# Antibody edits against an NlpC/P60 domain-containing protein

The target is an NlpC/P60 domain-containing protein from Arcobacteraceae.

Target sequence: MISRFIGIPFVSKGRTFRGCDCYGLVKLYYKEVLNIEIPETVITAEQPRRTFANYLNEISKNWTSTVPSKNAVVAMAVNAEHPTLITHFAVMIDDKRFIDTRENMSSYLTSINDEKIKNQIKGFYKWQH

Starting Fv, with heavy (HC) and light (LC) chains each numbered sequentially: VH: QVQLVQSGAEVKKPGASVKVSCRASGYTFIEYNIHWVRQAPGQGLEWMGWSNPKNGMTNYTQKFQGRVTLTTDTSINTAYMELSRLRPDDTAVYYCARSKRAVANGLGFDPWGQGTLVTVSS VL: QSVLTQPPSASGSPGQSVTISCTGTSNDDIAGLDVSWYQHHPGKAPKLMIYEDSKRPSGVPDRFSGSKSGNTASLTVSGLQAEDEADYYCNSIALHNRQVFGGGTKLTVL

Structure prediction before any mutation:
């Protein structure tokens, strides 16, 4: 159920319910809710240019741009030093809300219309396979 | 047995503060969040907030804007809810409750404390 | 101070079944989220009856059942007994790791 993905501590490179980062959260959701193993790659705030390159490669291979909708991945630019680089990802649970996690936080439910987050959102993607 | 035991009833004047304690036993205290829920006379259950004894994180509704403080003391397995600048409409029974699962919030609350009546009147 | 929508009252005779609904609001839609149900007798602590939409904790009789379809969750109490007379509350996750309860339903056994 969706509540399993809320309150998970942020752990850099974490991939489990005991701790995950943003990509770990997306991978956990896709495996547990959709039974889809999305590919592992380097997605980390510590390597923003590498993360952006890996994002571009991944969307070209496995994802289709979409509107805000259930299970879509939310792609965000969250680094003030690199404001054009998409380096952060989250997952929609319906057409308005998504589960996000940030450093020094636990995972939480938020809205695409949240004033602090809406300008960080740069795209929505659905798995094409 | 897993148990939450709360402090006794309190009578307060408007403007005062109250601190309700919730002593836990029968489980590993730091592994589960503690939630606080109140019920005013004639009203339904109202969620106030939670605290995480392992890392000290808290959350609560905006309704209590700077009036509620949720703390824990892991040396005595006790959670506290302090509500300041009390008003007559804060008169309620205050409950503590443990999250059912040792992980994320929102999977239900079990067990509950017995409740603490706080009466605010001039 | 968003509140999930429940009917304020429900009733049934001993042995009958009663269903109590819980519907999300525009601010607190429950589709896809877990719902829990609590029984509350005045003067006692609330008791968890259903969690994760349909699961019963140990010690809760199987005449209590839960389900959810879209934005509406339901608690069904079958084989009504006098001790089932109580207030019933639904509960779910809200934004930013907060929680929300329904307004409560007073169940009367006739």

Every structure and effect reported here comes from a computed model of the interface, not from measurement.

## CDR-L3 and neighboring loops

Q: What happens with LC Leu95 to Val and LC Asn97 to Phe?

A: The result is a large predicted loss. In the starting design, Leu95 rests against target Arg97, Leu109 and Thr110, while Asn97 lies on target Tyr108 and hydrogen-bonds to the backbone of target Ser107. Val is shorter and Phe cannot make that bond, but the variant has no reliable pose, so neither edit can be singled out.

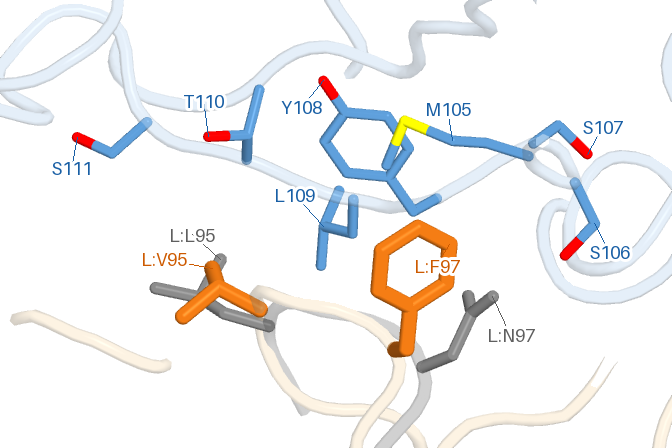
LC Asn97 to Phe and Leu95 to Val beside target Met105 through Ser111, with old side chains gray, new ones orange and target residues blue. Throughout, dashed lines are the polar contacts of just the one model drawn; a bond that most other predictions lack is treated as absent in the text.

Q: How does HC Ala102 to Gly fare?

A: The prediction is essentially unchanged. Neither side chain at this CDR-H3 position keeps a contact with the target, so the missing methyl group probably matters little. The starting design remains the running best.

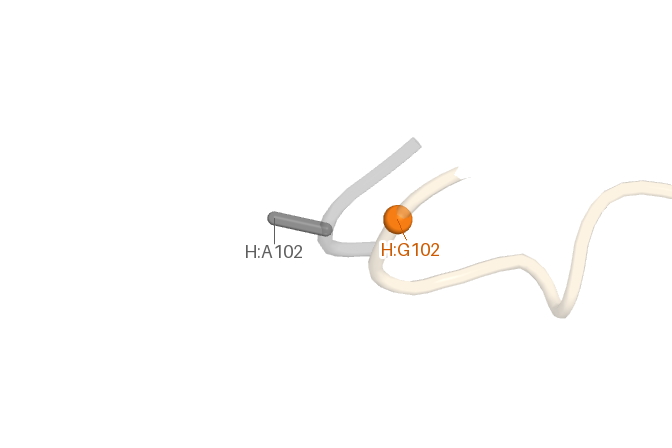
HC Ala102 to Gly, with no target residue near enough to draw.

Q: What comes of combining HC Ala104 to Ile, LC Gly32 to Asn and LC Leu95 to Glu?

A: The predicted effect is neutral, and the edits are not kept. HC residue 104 shifts from target Gly7 to Arg4. LC Asn32 gains packing and hydrogen bonds around target Ile2, Lys70 and Ile93. LC Glu95 still meets target Leu109 but loses Arg97 and Thr110. Gains and losses may be cancelling.

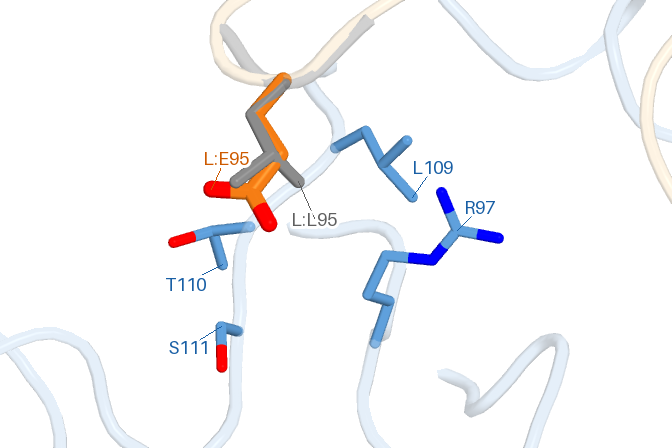
LC Leu95 to Glu beside target Arg97, Leu109, Thr110 and Ser111.

Q: What about LC Asp34 to Ser with LC Leu95 to Gly?

A: A large predicted loss follows, and the model cannot place the binder with confidence. In the running best, Asp34 sits against target Met1 and Ser3 and hydrogen-bonds to Ser3. The variant removes its charge along with the whole Leu95 side chain, and either change could be responsible.

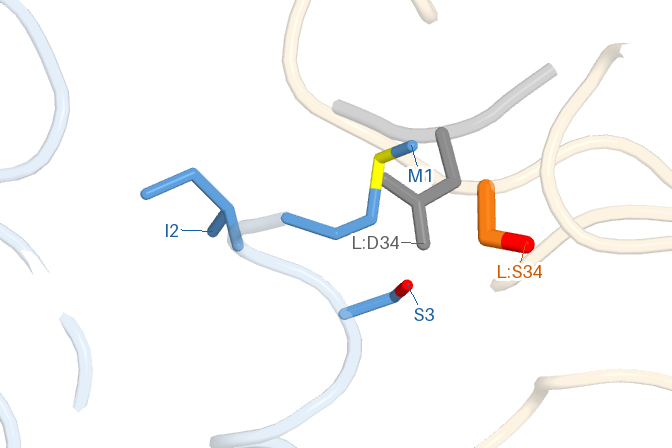
LC Asp34 to Ser beside target Met1, Ile2 and Ser3.

## CDR-L1 and the surrounding contacts

Q: What does LC Gly32 to Asn do alone?

A: It gives a predicted gain and becomes the running best. Gly32 only grazes target Ile2, whereas Asn32 packs against target Ile2 and Lys70 and hydrogen-bonds to both Lys70 and the backbone of target Ile93. A small amide can donate and accept hydrogen bonds, which likely suits this partly polar spot. The gain also suggests that the other edits offset it in the earlier combination.

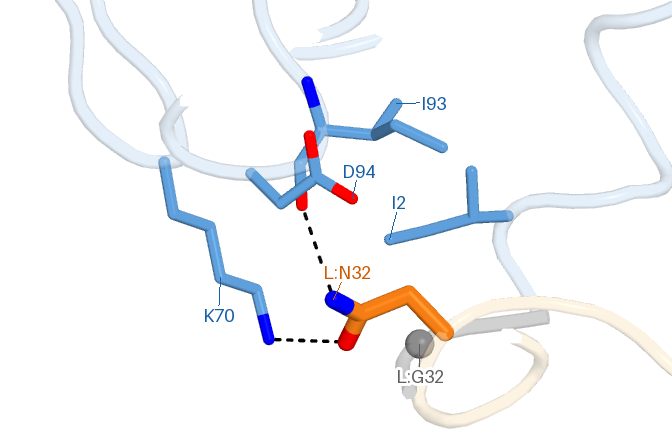
LC Gly32 to Asn among target Ile2, Lys70, Ile93 and Asp94.

Q: What is the effect of LC His96 to Val?

A: The predicted effect is negative. Both residues form a backbone-to-backbone hydrogen bond with target Leu109, but only His96 packs against target Tyr108. A flat imidazole ring probably meets that aromatic side chain better than short, branched Val can.

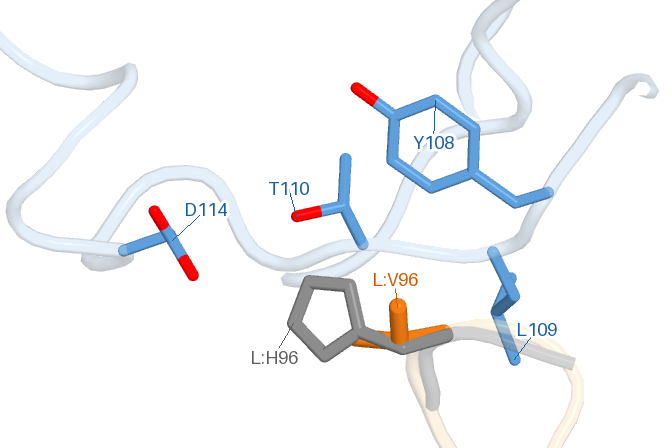
LC His96 to Val near target Tyr108, Leu109, Thr110 and Asp114.

Q: How do LC Asp34 to Ile and LC Leu95 to Phe fare together?

A: They bring a large predicted loss, with no dependable pose to inspect. Ile puts a hydrophobic group where Asp34 meets target Met1 and Ser3, and Phe puts a rigid ring where Leu95 fits against target Arg97, Leu109 and Thr110. Either could disturb the fit.

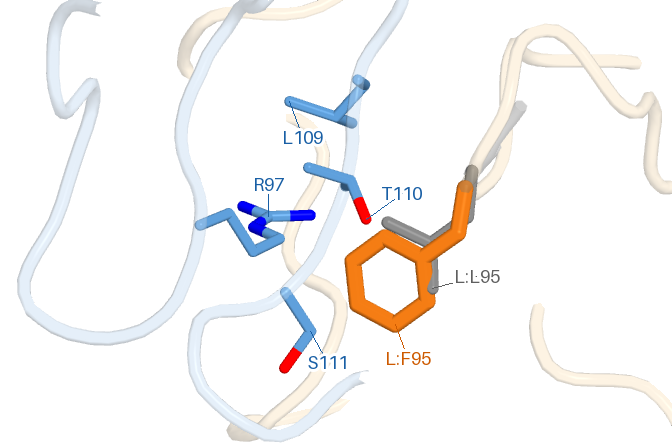
LC Leu95 to Phe beside target Arg97, Leu109, Thr110 and Ser111.

Q: What happens with HC Arg101 to Asn and LC Gln99 to Phe?

A: The prediction stays about level, so the running best stands. Neither position holds a lasting contact with the target before or after. The backbone of HC Gly106 gains a hydrogen bond to target Ser3, but this brings no net benefit.

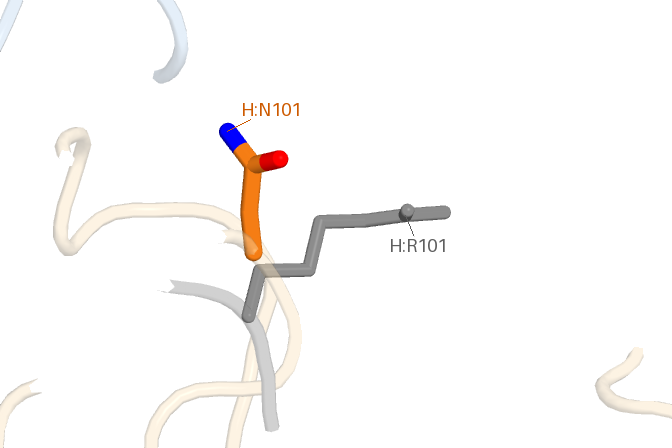
HC Arg101 to Asn, with no target residue within drawing range.

Q: What does LC Asp34 to Gln do?

A: This single edit causes a large predicted loss. Both residues pack against target Met1 and Ser3, and the hydrogen bond to Ser3 passes from the backbone of Asp34 to the side chain of Gln34. Such similar contacts do not explain the drop. One possibility is that a negative charge helps near the target's amino terminus, since Gln, Ser and Ile all lack it.

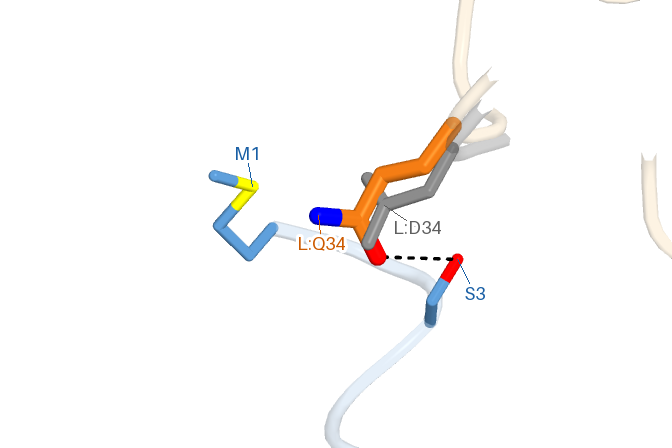
LC Asp34 to Gln beside target Met1 and Ser3.

Q: What follows from HC Met57 to Arg, LC Ala94 to Phe and LC Asn97 to Gly?

A: The predicted effect is strongly negative. In CDR-H2, residue 57 trades packing on target Met105 for packing and a hydrogen bond at target Asn104. LC Phe94, like Ala94, only skims target Leu109. LC Gly97 loses the bond to the target Ser107 backbone and most of the contact with Tyr108. That is a plausible cause, though the edits are not separated here.

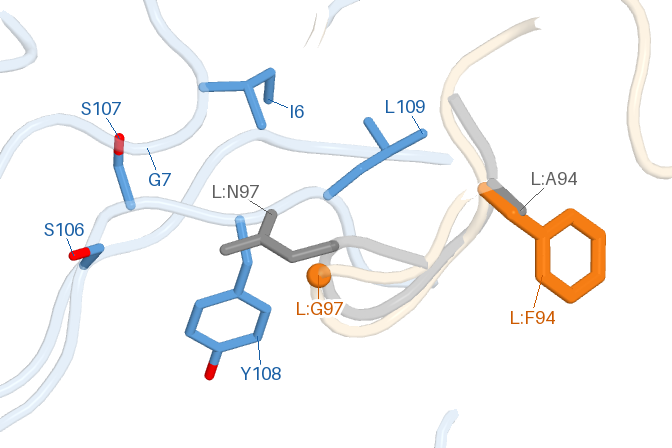
LC Asn97 to Gly and Ala94 to Phe near target Ile6, Gly7 and Ser106 through Leu109.

Q: And LC Asn97 to Arg alone?

A: The outcome is a large predicted loss. Arg97 of the LC still lies against target Tyr108, but the hydrogen bond to the target Ser107 backbone is gone. Packing alone appears insufficient: a short amide seems to place a polar group where the backbone can use it, which also fits the variants containing Phe or Gly here.

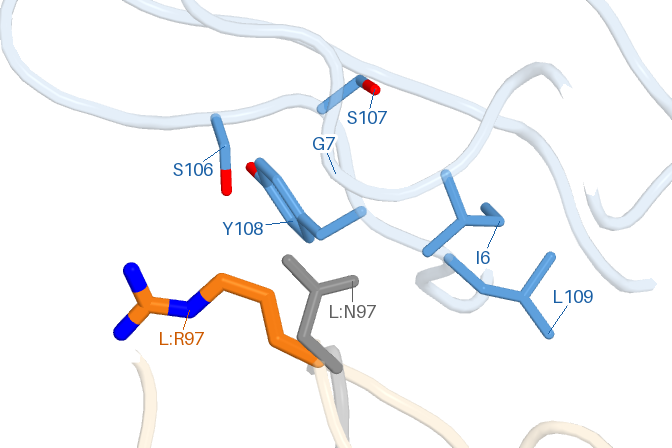
LC Asn97 to Arg near target Ile6, Gly7 and Ser106 through Leu109.

## CDR-H3 and the light-chain loops

Q: How does HC Ala104 to Ile fare with HC Asn105 to Gly?

A: The pair yields a predicted gain and is carried forward. Ala104 lightly brushes target Arg4, Ile6, Gly7, Ile8 and Phe17, while the larger Ile104 packs against Phe17. Residue 105 stays peripheral, moving from faint contact with target Arg4 and Ile6 to faint contact with Ser3, Ile6 and Gly7. Added hydrophobic surface and a more flexible loop may both help, but their shares are unknown.

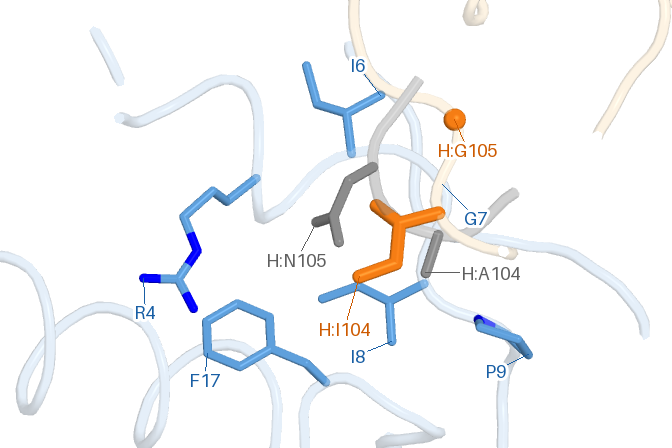
HC Ala104 to Ile and Asn105 to Gly near target Arg4, Ile6 through Pro9, and Phe17.

Q: What results from LC Asn32 to Val, LC Ala94 to Leu and LC Leu95 to Tyr?

A: There is a large predicted loss, and the binder's position becomes uncertain. Val cannot make the side-chain hydrogen bonds that Asn32 offers to target Lys70 and Ile93. The other edits add bulk beside target Leu109, which Ala94 grazes and Leu95 packs against. Lost bonds and crowding are both possible explanations.

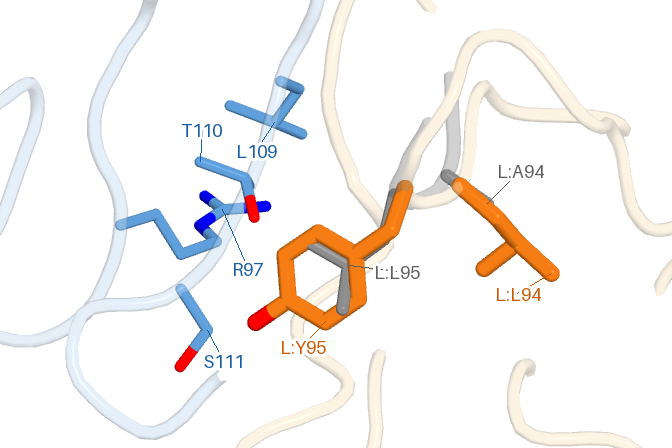
LC Leu95 to Tyr and Ala94 to Leu beside target Arg97, Leu109, Thr110 and Ser111.

Q: What do HC Asn33 to Tyr, HC Arg101 to Asn and HC Gly106 to Leu do together?

A: The predicted effect is positive, and all three join the running best. Tyr33, in CDR-H1, makes a new but faint contact with target Ser106. Asn101 drops a marginal contact with target Arg4, and residue 106 has no persistent contact either way. These contacts hardly account for the gain. Removing a positive charge near target Arg4 might help, although the same edit was part of a neutral variant earlier.

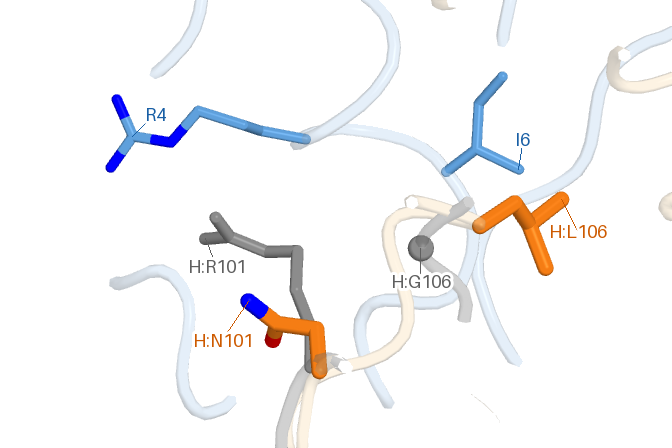
HC Gly106 to Leu and Arg101 to Asn near target Arg4 and Ile6.

Q: What about HC Ile104 to Leu with HC Leu106 to Phe?

A: The prediction hardly moves, and the edits are not kept. Ile104, which now rests on target Gly7, gives way to a Leu that rests on target Arg4. Phe106 picks up target Ile6 and Gly7, and HC Leu107 gains packing on target Ser3. CDR-H3 seems able to cover this patch in several ways, so extra contacts need not mean improvement.

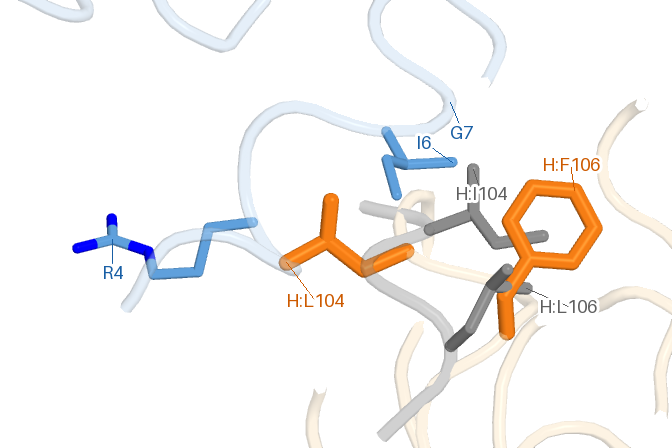
HC Leu106 to Phe and Ile104 to Leu near target Arg4, Ile6 and Gly7.

Q: What is the effect of LC Leu33 to Tyr?

A: It produces a large predicted loss and leaves no trustworthy pose. In the running best, Leu33 packs against target Ile93, a match of two aliphatic side chains. The longer, hydroxyl-tipped ring of Tyr probably does not fit that space.

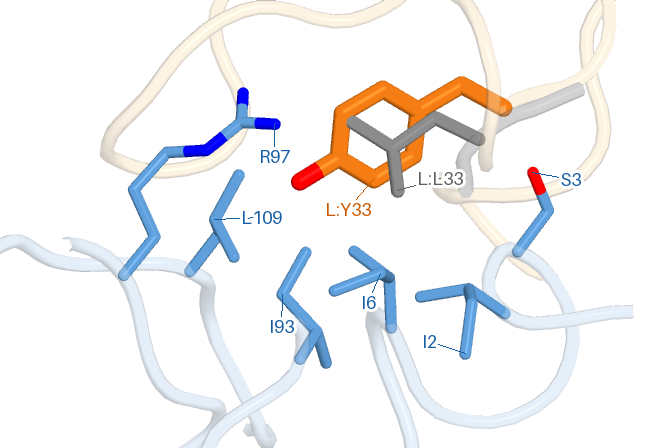
LC Leu33 to Tyr among target Ile2, Ser3, Ile6, Ile93, Arg97 and Leu109.

## The whole interface

The best design overall carries LC Gly32 to Asn, plus HC Asn33 to Tyr, Arg101 to Asn, Ala104 to Ile, Asn105 to Gly and Gly106 to Leu. It shows a large predicted gain over the start, and its interface is modelled with confidence.

Final sequence: VH: QVQLVQSGAEVKKPGASVKVSCRASGYTFIEYYIHWVRQAPGQGLEWMGWSNPKNGMTNYTQKFQGRVTLTTDTSINTAYMELSRLRPDDTAVYYCARSKNAVIGLLGFDPWGQGTLVTVSS VL: QSVLTQPPSASGSPGQSVTISCTGTSNDDIANLDVSWYQHHPGKAPKLMIYEDSKRPSGVPDRFSGSKSGNTASLTVSGLQAEDEADYYCNSIALHNRQVFGGGTKLTVL

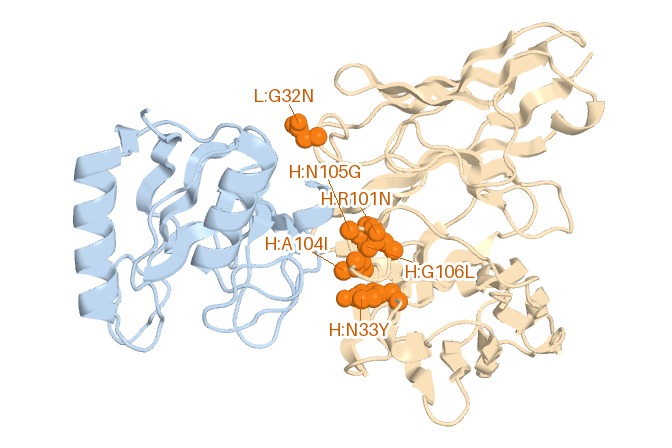
The final complex, with the target pale blue, the binder pale orange and side chains that differ from the start as orange spheres.

The predictions favor an interface carried mainly by the light chain. In CDR-L1, they favor Asn32 for hydrogen bonds to target Lys70 and the Ile93 backbone, aliphatic Leu33 against target Ile93, and short, acidic Asp34 at target Ser3. LC Asp29 adds a backbone bond to target Arg97, though its charge sits near that of target Asp94, and LC Ile93 covers target Ile6.

In CDR-L3, they favor His96, which pairs with the target Leu109 backbone and bonds to target Asp114, and Asn97, which lies on target Tyr108 and bonds to the backbone of Ser107 and Leu109. LC Leu95 appears well matched to target Arg97, Leu109 and Thr110, although it is never edited alone. CDR-H3 is more permissive, with hydrophobic Ile104 against target Gly7 in the final model.

The predictions argue against an aromatic ring at LC 33, removing the acid at LC 34, shrinking LC His96 to Val, and replacing the amide at LC 97, even when the new residue still touches the target.